The binder covers a surface of its target, an ATP-binding protein from Kineosporia (possibly a single domain of it), that comprises an exposed β-strand edge, an adjacent helix, a loop and the N-terminal segment. Every structure and outcome described here is a computational prediction, and none comes from an assay.

The target sequence is: MKDIPSRIPRHPHGLWTLADLAELAPVREQLGGLCRREPPVVLPPDSPVMAEPRRRVELVCTELVGNALRHGRPPVRVELASTATHWLITVQDAAPQEHPVLGSPVAEQIGGRGLAIVLALSSQAGWYVEGPSKTVWAEIPDLPPEELLRRLKLSSA

The starting design, a 65-residue minibinder, is: MKKRYRLYFLIKPKESEDGSTTYEVTAVRENLDTGEWEEYRFTVDEENLSEGIEEIFKEFYKELR

The binder's first strand pairs with the target's edge through backbone hydrogen bonds from L7, F9 and I11 to target V129, W127 and A125, while its helix lies against target Q97, H99, L115 and W127. All mutations are in the binder. Each trial is compared with the parent sequence, the best design up to that point.

The first trial, E46A+I53L, alters two helix residues: E46 grazes target A116, and I53 packs against target W127. The predicted binding outlook is positive, and the variant becomes the parent sequence. A46 has no stable contact and L53 only brushes target L115 and W127, but binder F57 now reaches target W127, and Y61 reaches target H99. The helix may sit better, although neither mutation can be credited alone.

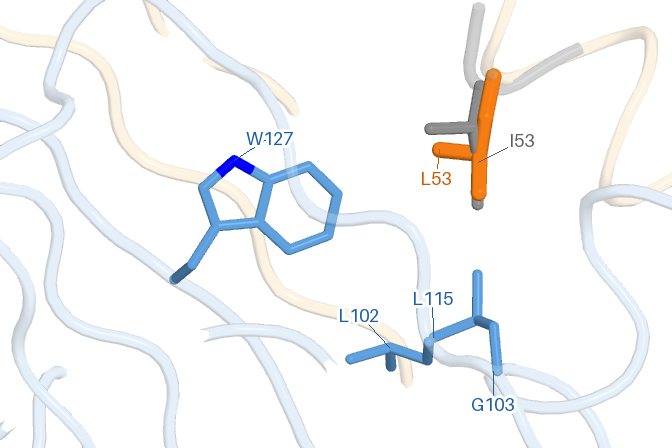
I53L near target L102, G103, L115 and W127, with the old side chain in gray, the new one in orange and target residues in blue. Each close-up shows one of several predicted models, with close polar atoms joined by dashes; only those that persist from model to model count as bonds in the text.

K12F+L53T replaces a strand lysine that rests on target Q124 and the newly introduced leucine. Under these mutations, the interface is predicted to become much weaker. The binder has no reliable placement, so no new contacts can be assigned. A small polar threonine may suit this hydrophobic patch poorly, but F12 could also be responsible.

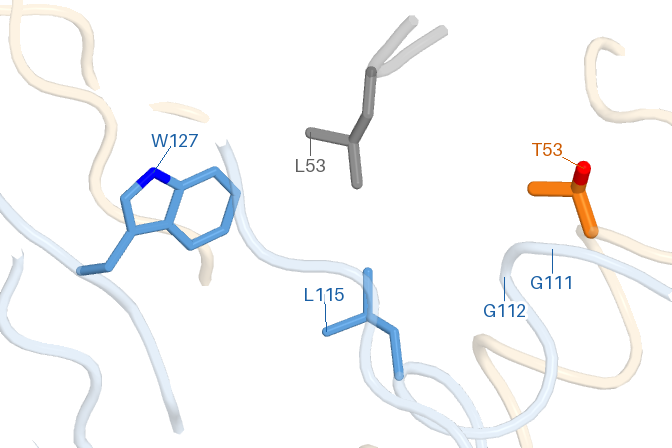
L53T, laid onto the earlier design's pose, with target G111, G112, L115 and W127.

Here Y8V+F9Y is examined. Y8 touches target M1 and I4 and hydrogen-bonds to the backbone of target D3, while F9 pairs with and packs against target W127. Predicted binding is greatly diminished, and the complex cannot be modelled with confidence. Lost packing at position 8 and a hydroxyl in a nonpolar site at position 9 are both plausible causes.

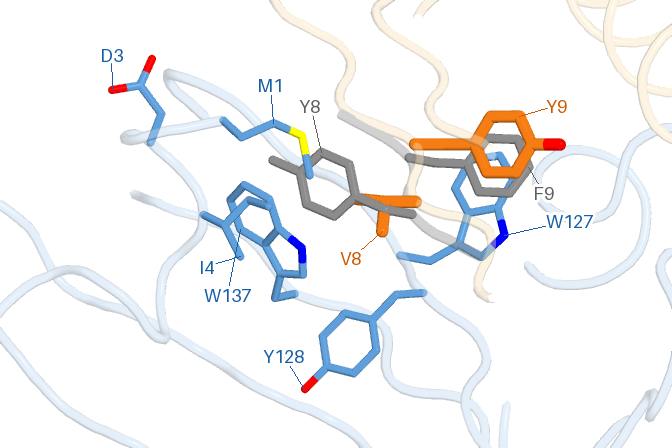
Y8V+F9Y with target M1, D3, I4, W127, Y128 and W137.

E54T+Y61L changes a glutamate that skims target H99 and a tyrosine that lies on target Q97 and H99 and hydrogen-bonds to target W127. In their presence, modelled binding appears greatly diminished. T54 remains marginal, L61 keeps only target Q97, and binder F57 leaves target W127. Leucine offers neither ring nor hydroxyl, making it the likelier cause.

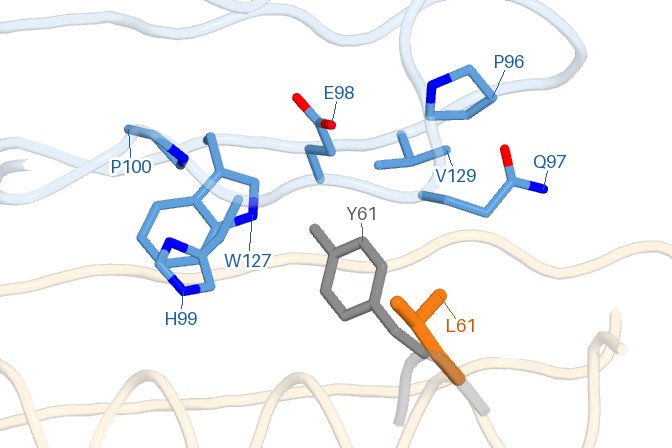
Y61L with target Q97, H99, W127 and V129.

In R6K+E54Y, the same glutamate is replaced along with R6, which lies against target E130 near the like charge of target R7. The predicted outlook is strongly negative. K6 forms a salt bridge with target E130 and touches target M1 and Y128, while Y54 grazes target L102 and G103. Binder L7 and F57 lose their packing on target V129 and W127, respectively, which may outweigh the new bridge.

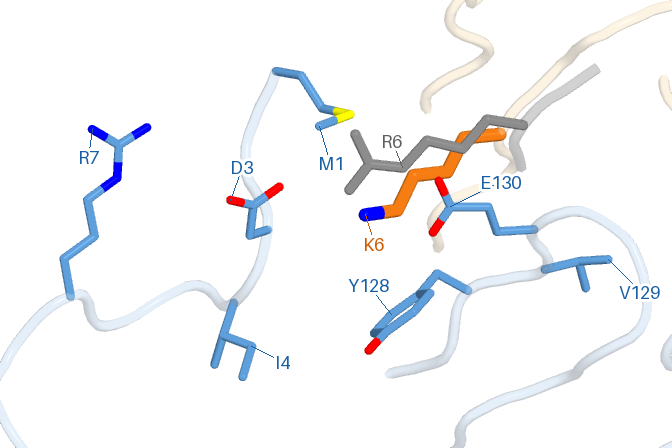
R6K with target M1, R7, Y128 and E130.

L7I concerns a residue that both pairs with and packs against target V129. Under L7I, the interface is expected to become stronger, and the mutation joins the parent sequence. I7 keeps both contacts, and binder R6 moves away from target R7. Because β-branched residues favor strands, isoleucine may steady the pairing.

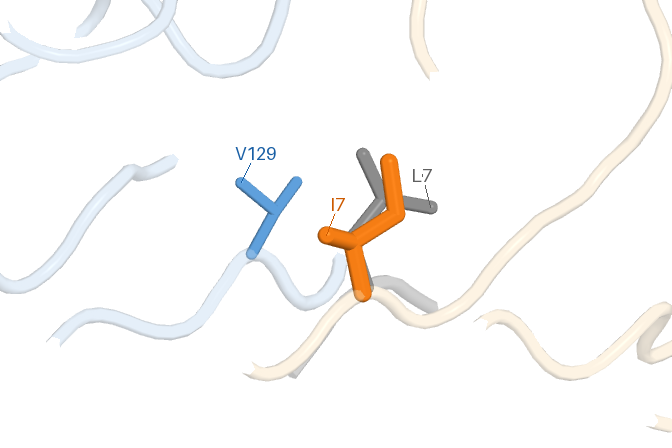
L7I with target V129.

The next trial examines V28D+F57S. V28 only skims target K2, whereas F57 sits against target H99, L102 and W127. Computed binding is diminished. D28 brushes target M1 and K2, S57 scarcely reaches target H99 and W127, and binder L64 and R65 lose their contacts with target Q97. Removing the ring probably leaves a gap beneath the helix, though the aspartate may contribute.

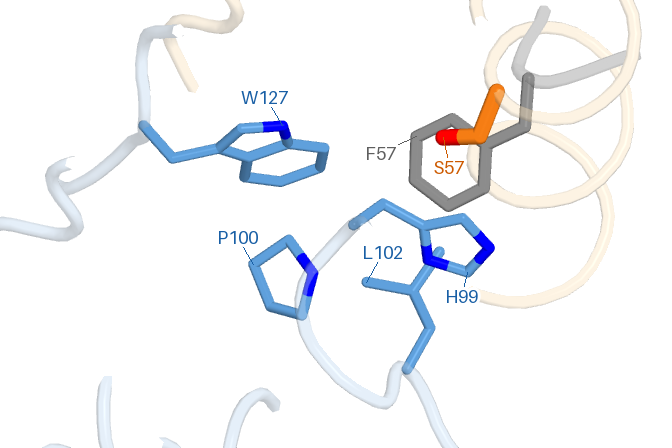
F57S with target H99, P100, L102 and W127.

Y8D+E15Y replaces Y8, now resting on target I4 and P5, and E15, which forms a salt bridge with target R150 but lies against the like-charged target E147. With both present, predicted binding appears diminished. D8 bridges to target R7, hydrogen-bonds to target S6 and touches target I4 and Y128, while Y15 meets target E147 and R151. The binder shifts, however, and I7 loses its backbone bond to target V129, a cost the new contacts apparently cannot repay.

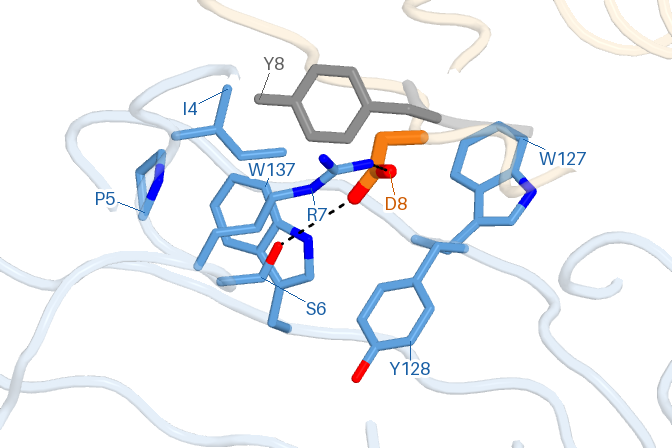
Y8D with target I4, P5, S6, R7 and Y128.

Y5T changes a strand residue that hardly reaches target V129. The predicted outlook is strongly negative. T5 is equally peripheral, so its own contacts do not explain the result. Binder I7 loses its packing on target V129, and L64 and R65 let go of target Q97, suggesting that the tyrosine may support the binder's own structure.

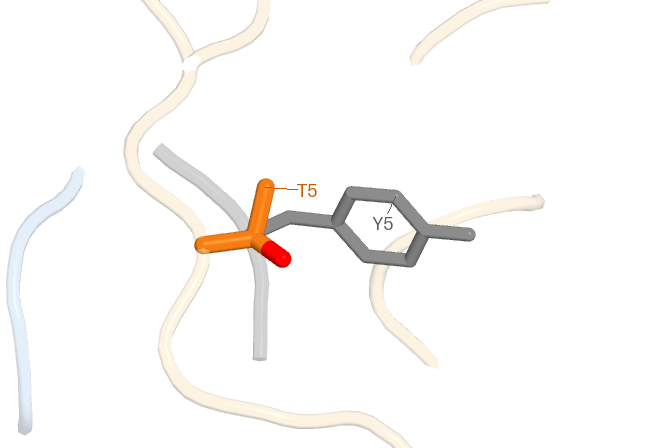
Y5T, with no target residue near enough to be drawn.

L53V shortens a leucine that, in the current parent sequence, packs against target L102. Under this mutation, the modelled interface becomes weaker. V53 touches target L102 and W127, but binder F57 loses target L102, and Y61 loses target H99. Valine is shorter and less favorable in helices, so it may disturb how these rings are presented.

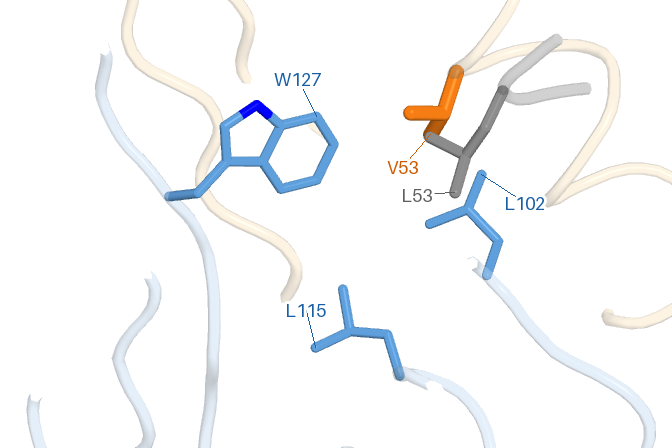
L53V with target L102, L115 and W127.

Here E15Q+R65N is examined. E15 lies between target E147 and R150, and the terminal R65 bonds to the backbone of target Q97 and bridges to target E98. Predicted binding is essentially unaffected, and the parent sequence is retained. Q15 still touches target E147, while N65 has no lasting contact. The lost salt bridges may be worth little, or relief of the repulsion from target E147 may offset them.

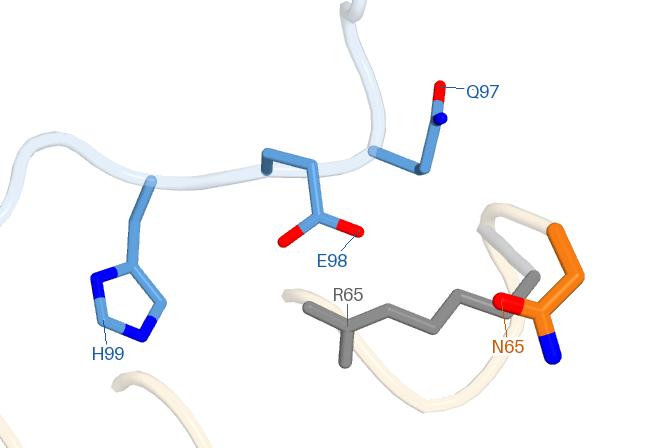
R65N with target Q97, E98 and H99.

F9L+E30K alters the phenylalanine on target W127 and a second-strand glutamate with no stable target contact. In their presence, computed binding appears greatly diminished, and no dependable arrangement of the complex emerges. Since only position 9 is in the interface, loss of its ring is the more direct explanation, although the charge reversal could matter.

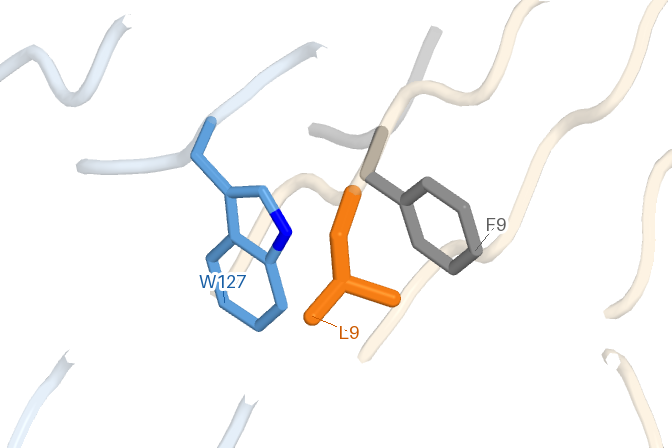
F9L with target W127.

F9T+F57A removes two rings that contact target W127, the second also touching target H99 and L102. The predicted outlook is strongly negative. T9 preserves the backbone bond and some packing, but A57 merely brushes target G103 and P105. Binder I11 and L53 move onto target W127, yet aliphatic side chains seem unable to replace the aromatic pair.

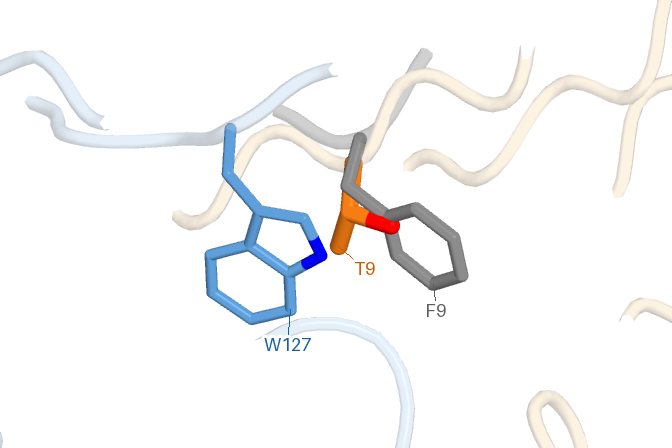
F9T with target W127.

R6M+L10F replaces R6, now salt-bridged to target E130, and L10, which rests on target Q124 and W137. Under this pair, the interface is expected to become much weaker. M6 touches target Y128 and E130 without a charge to offer, and F10 exchanges target Q124 for target K2, D3 and I4. Either the missing bridge or the added bulk could be responsible.

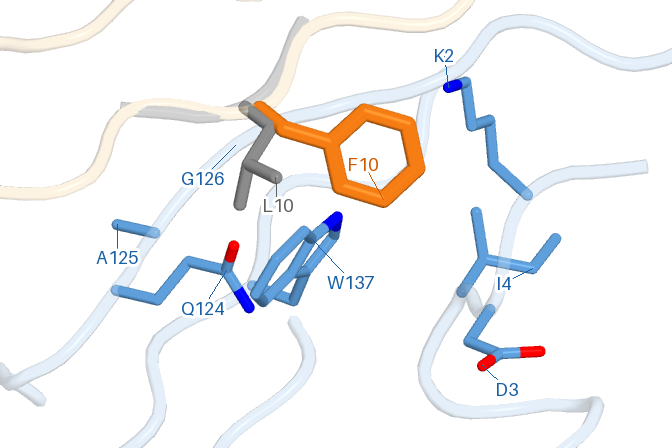
L10F with target K2, D3, I4, Q124 and W137.

F9W+L53A is examined next, enlarging the ring on target W127 and truncating the leucine on target L102. Predicted binding is greatly diminished, with no trustworthy placement of the binder. Tryptophan may be too large, and alanine too small, as the valine result would suggest.

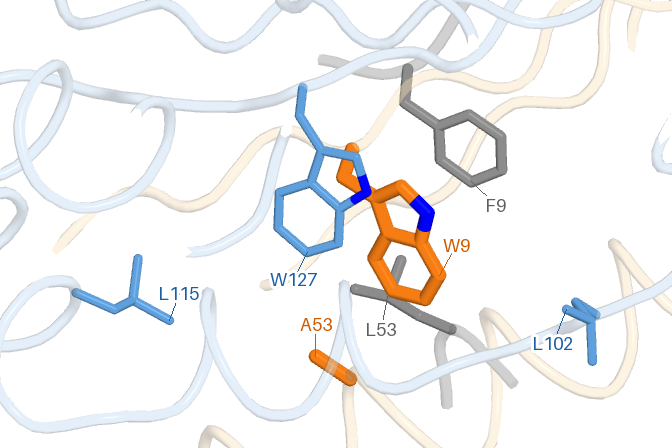
F9W+L53A with target L102, L115 and W127.

Y8E+W37Y changes the tyrosine on target I4 and P5 and a third-strand tryptophan on target K2. In their presence, modelled binding appears enhanced, and both enter the parent sequence. E8 bridges to target R7, bonds to the backbone of target M1 and packs against target M1 and Y128. Y37 has no stable contact, and binder K12 gains a salt bridge to target D3. Aspartate also reached target R7, so charge alone is an insufficient explanation. The longer glutamate may reach it without displacing the strand, though the accompanying mutations differ.

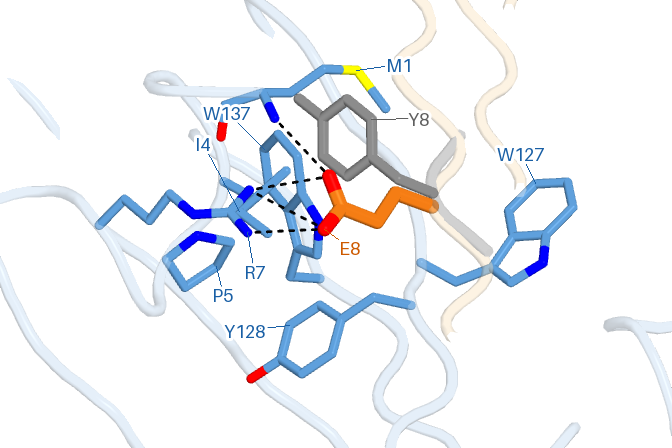
Y8E with target M1, I4, P5, R7 and Y128.

R6L+R65P removes the arginine bridged to target E130 and the one engaging target Q97 and E98. The predicted outlook is strongly negative. L6 only packs against target E130, P65 grazes target Q97, and binder K12 loses its bridge to target D3. Asparagine was tolerated at position 65 alongside E15Q, which points toward R6, although proline may impose its own backbone penalty.

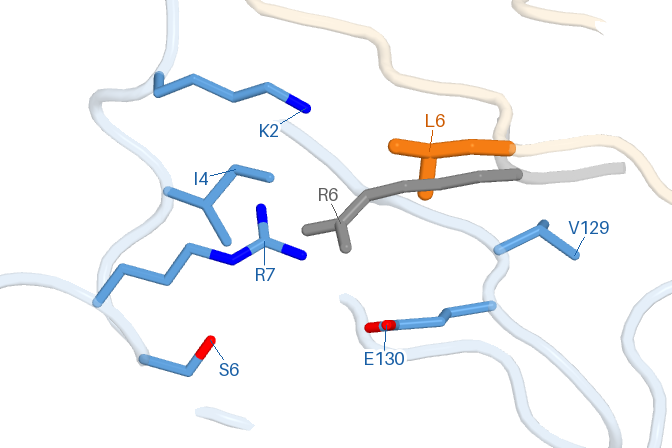
R6L with target S6, R7, V129 and E130.

The best design overall carries L7I, Y8E, W37Y, E46A and I53L. It is predicted to bind far better than the starting design, and its interface is modelled with confidence.

Its sequence is: MKKRYRIEFLIKPKESEDGSTTYEVTAVRENLDTGEYEEYRFTVDAENLSEGLEEIFKEFYKELR

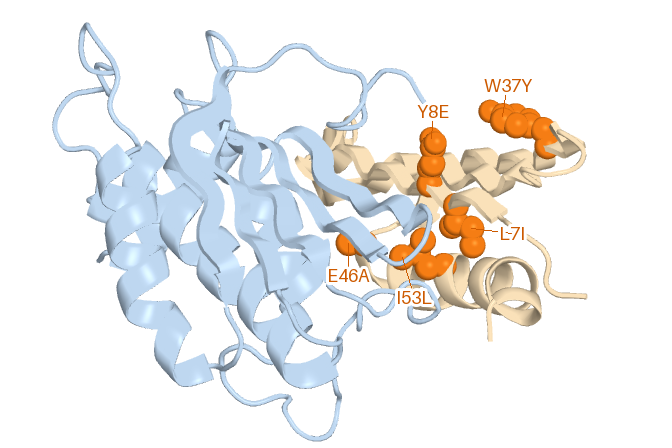
The whole final complex, with the target in pale blue, the binder in pale orange and the side chains that differ from the start as orange spheres.

Against this target, the predictions favor a strand whose positions 7, 9 and 11 stay paired with target V129, W127 and A125, with isoleucine preferred to leucine at 7. Around target W127, H99 and L102, they favor the aromatic F9, F57 and Y61, supported by leucine at 53. On the strand's other face, they favor arginine at 6 for target E130, glutamate at 8 for target R7, and leucine at 10 for target Q124 and W137. The charges at 15 and 65 appear dispensable when removed together.

Most of these preferences rest on paired mutations, and only those at 5, 7 and 53 were tested singly. With that caveat, the predictions argue against replacing F9 or R6, shrinking residues 53, 57 or 61, exchanging Y5 for threonine despite its slight contact, or gaining side-chain contacts at the expense of backbone pairing.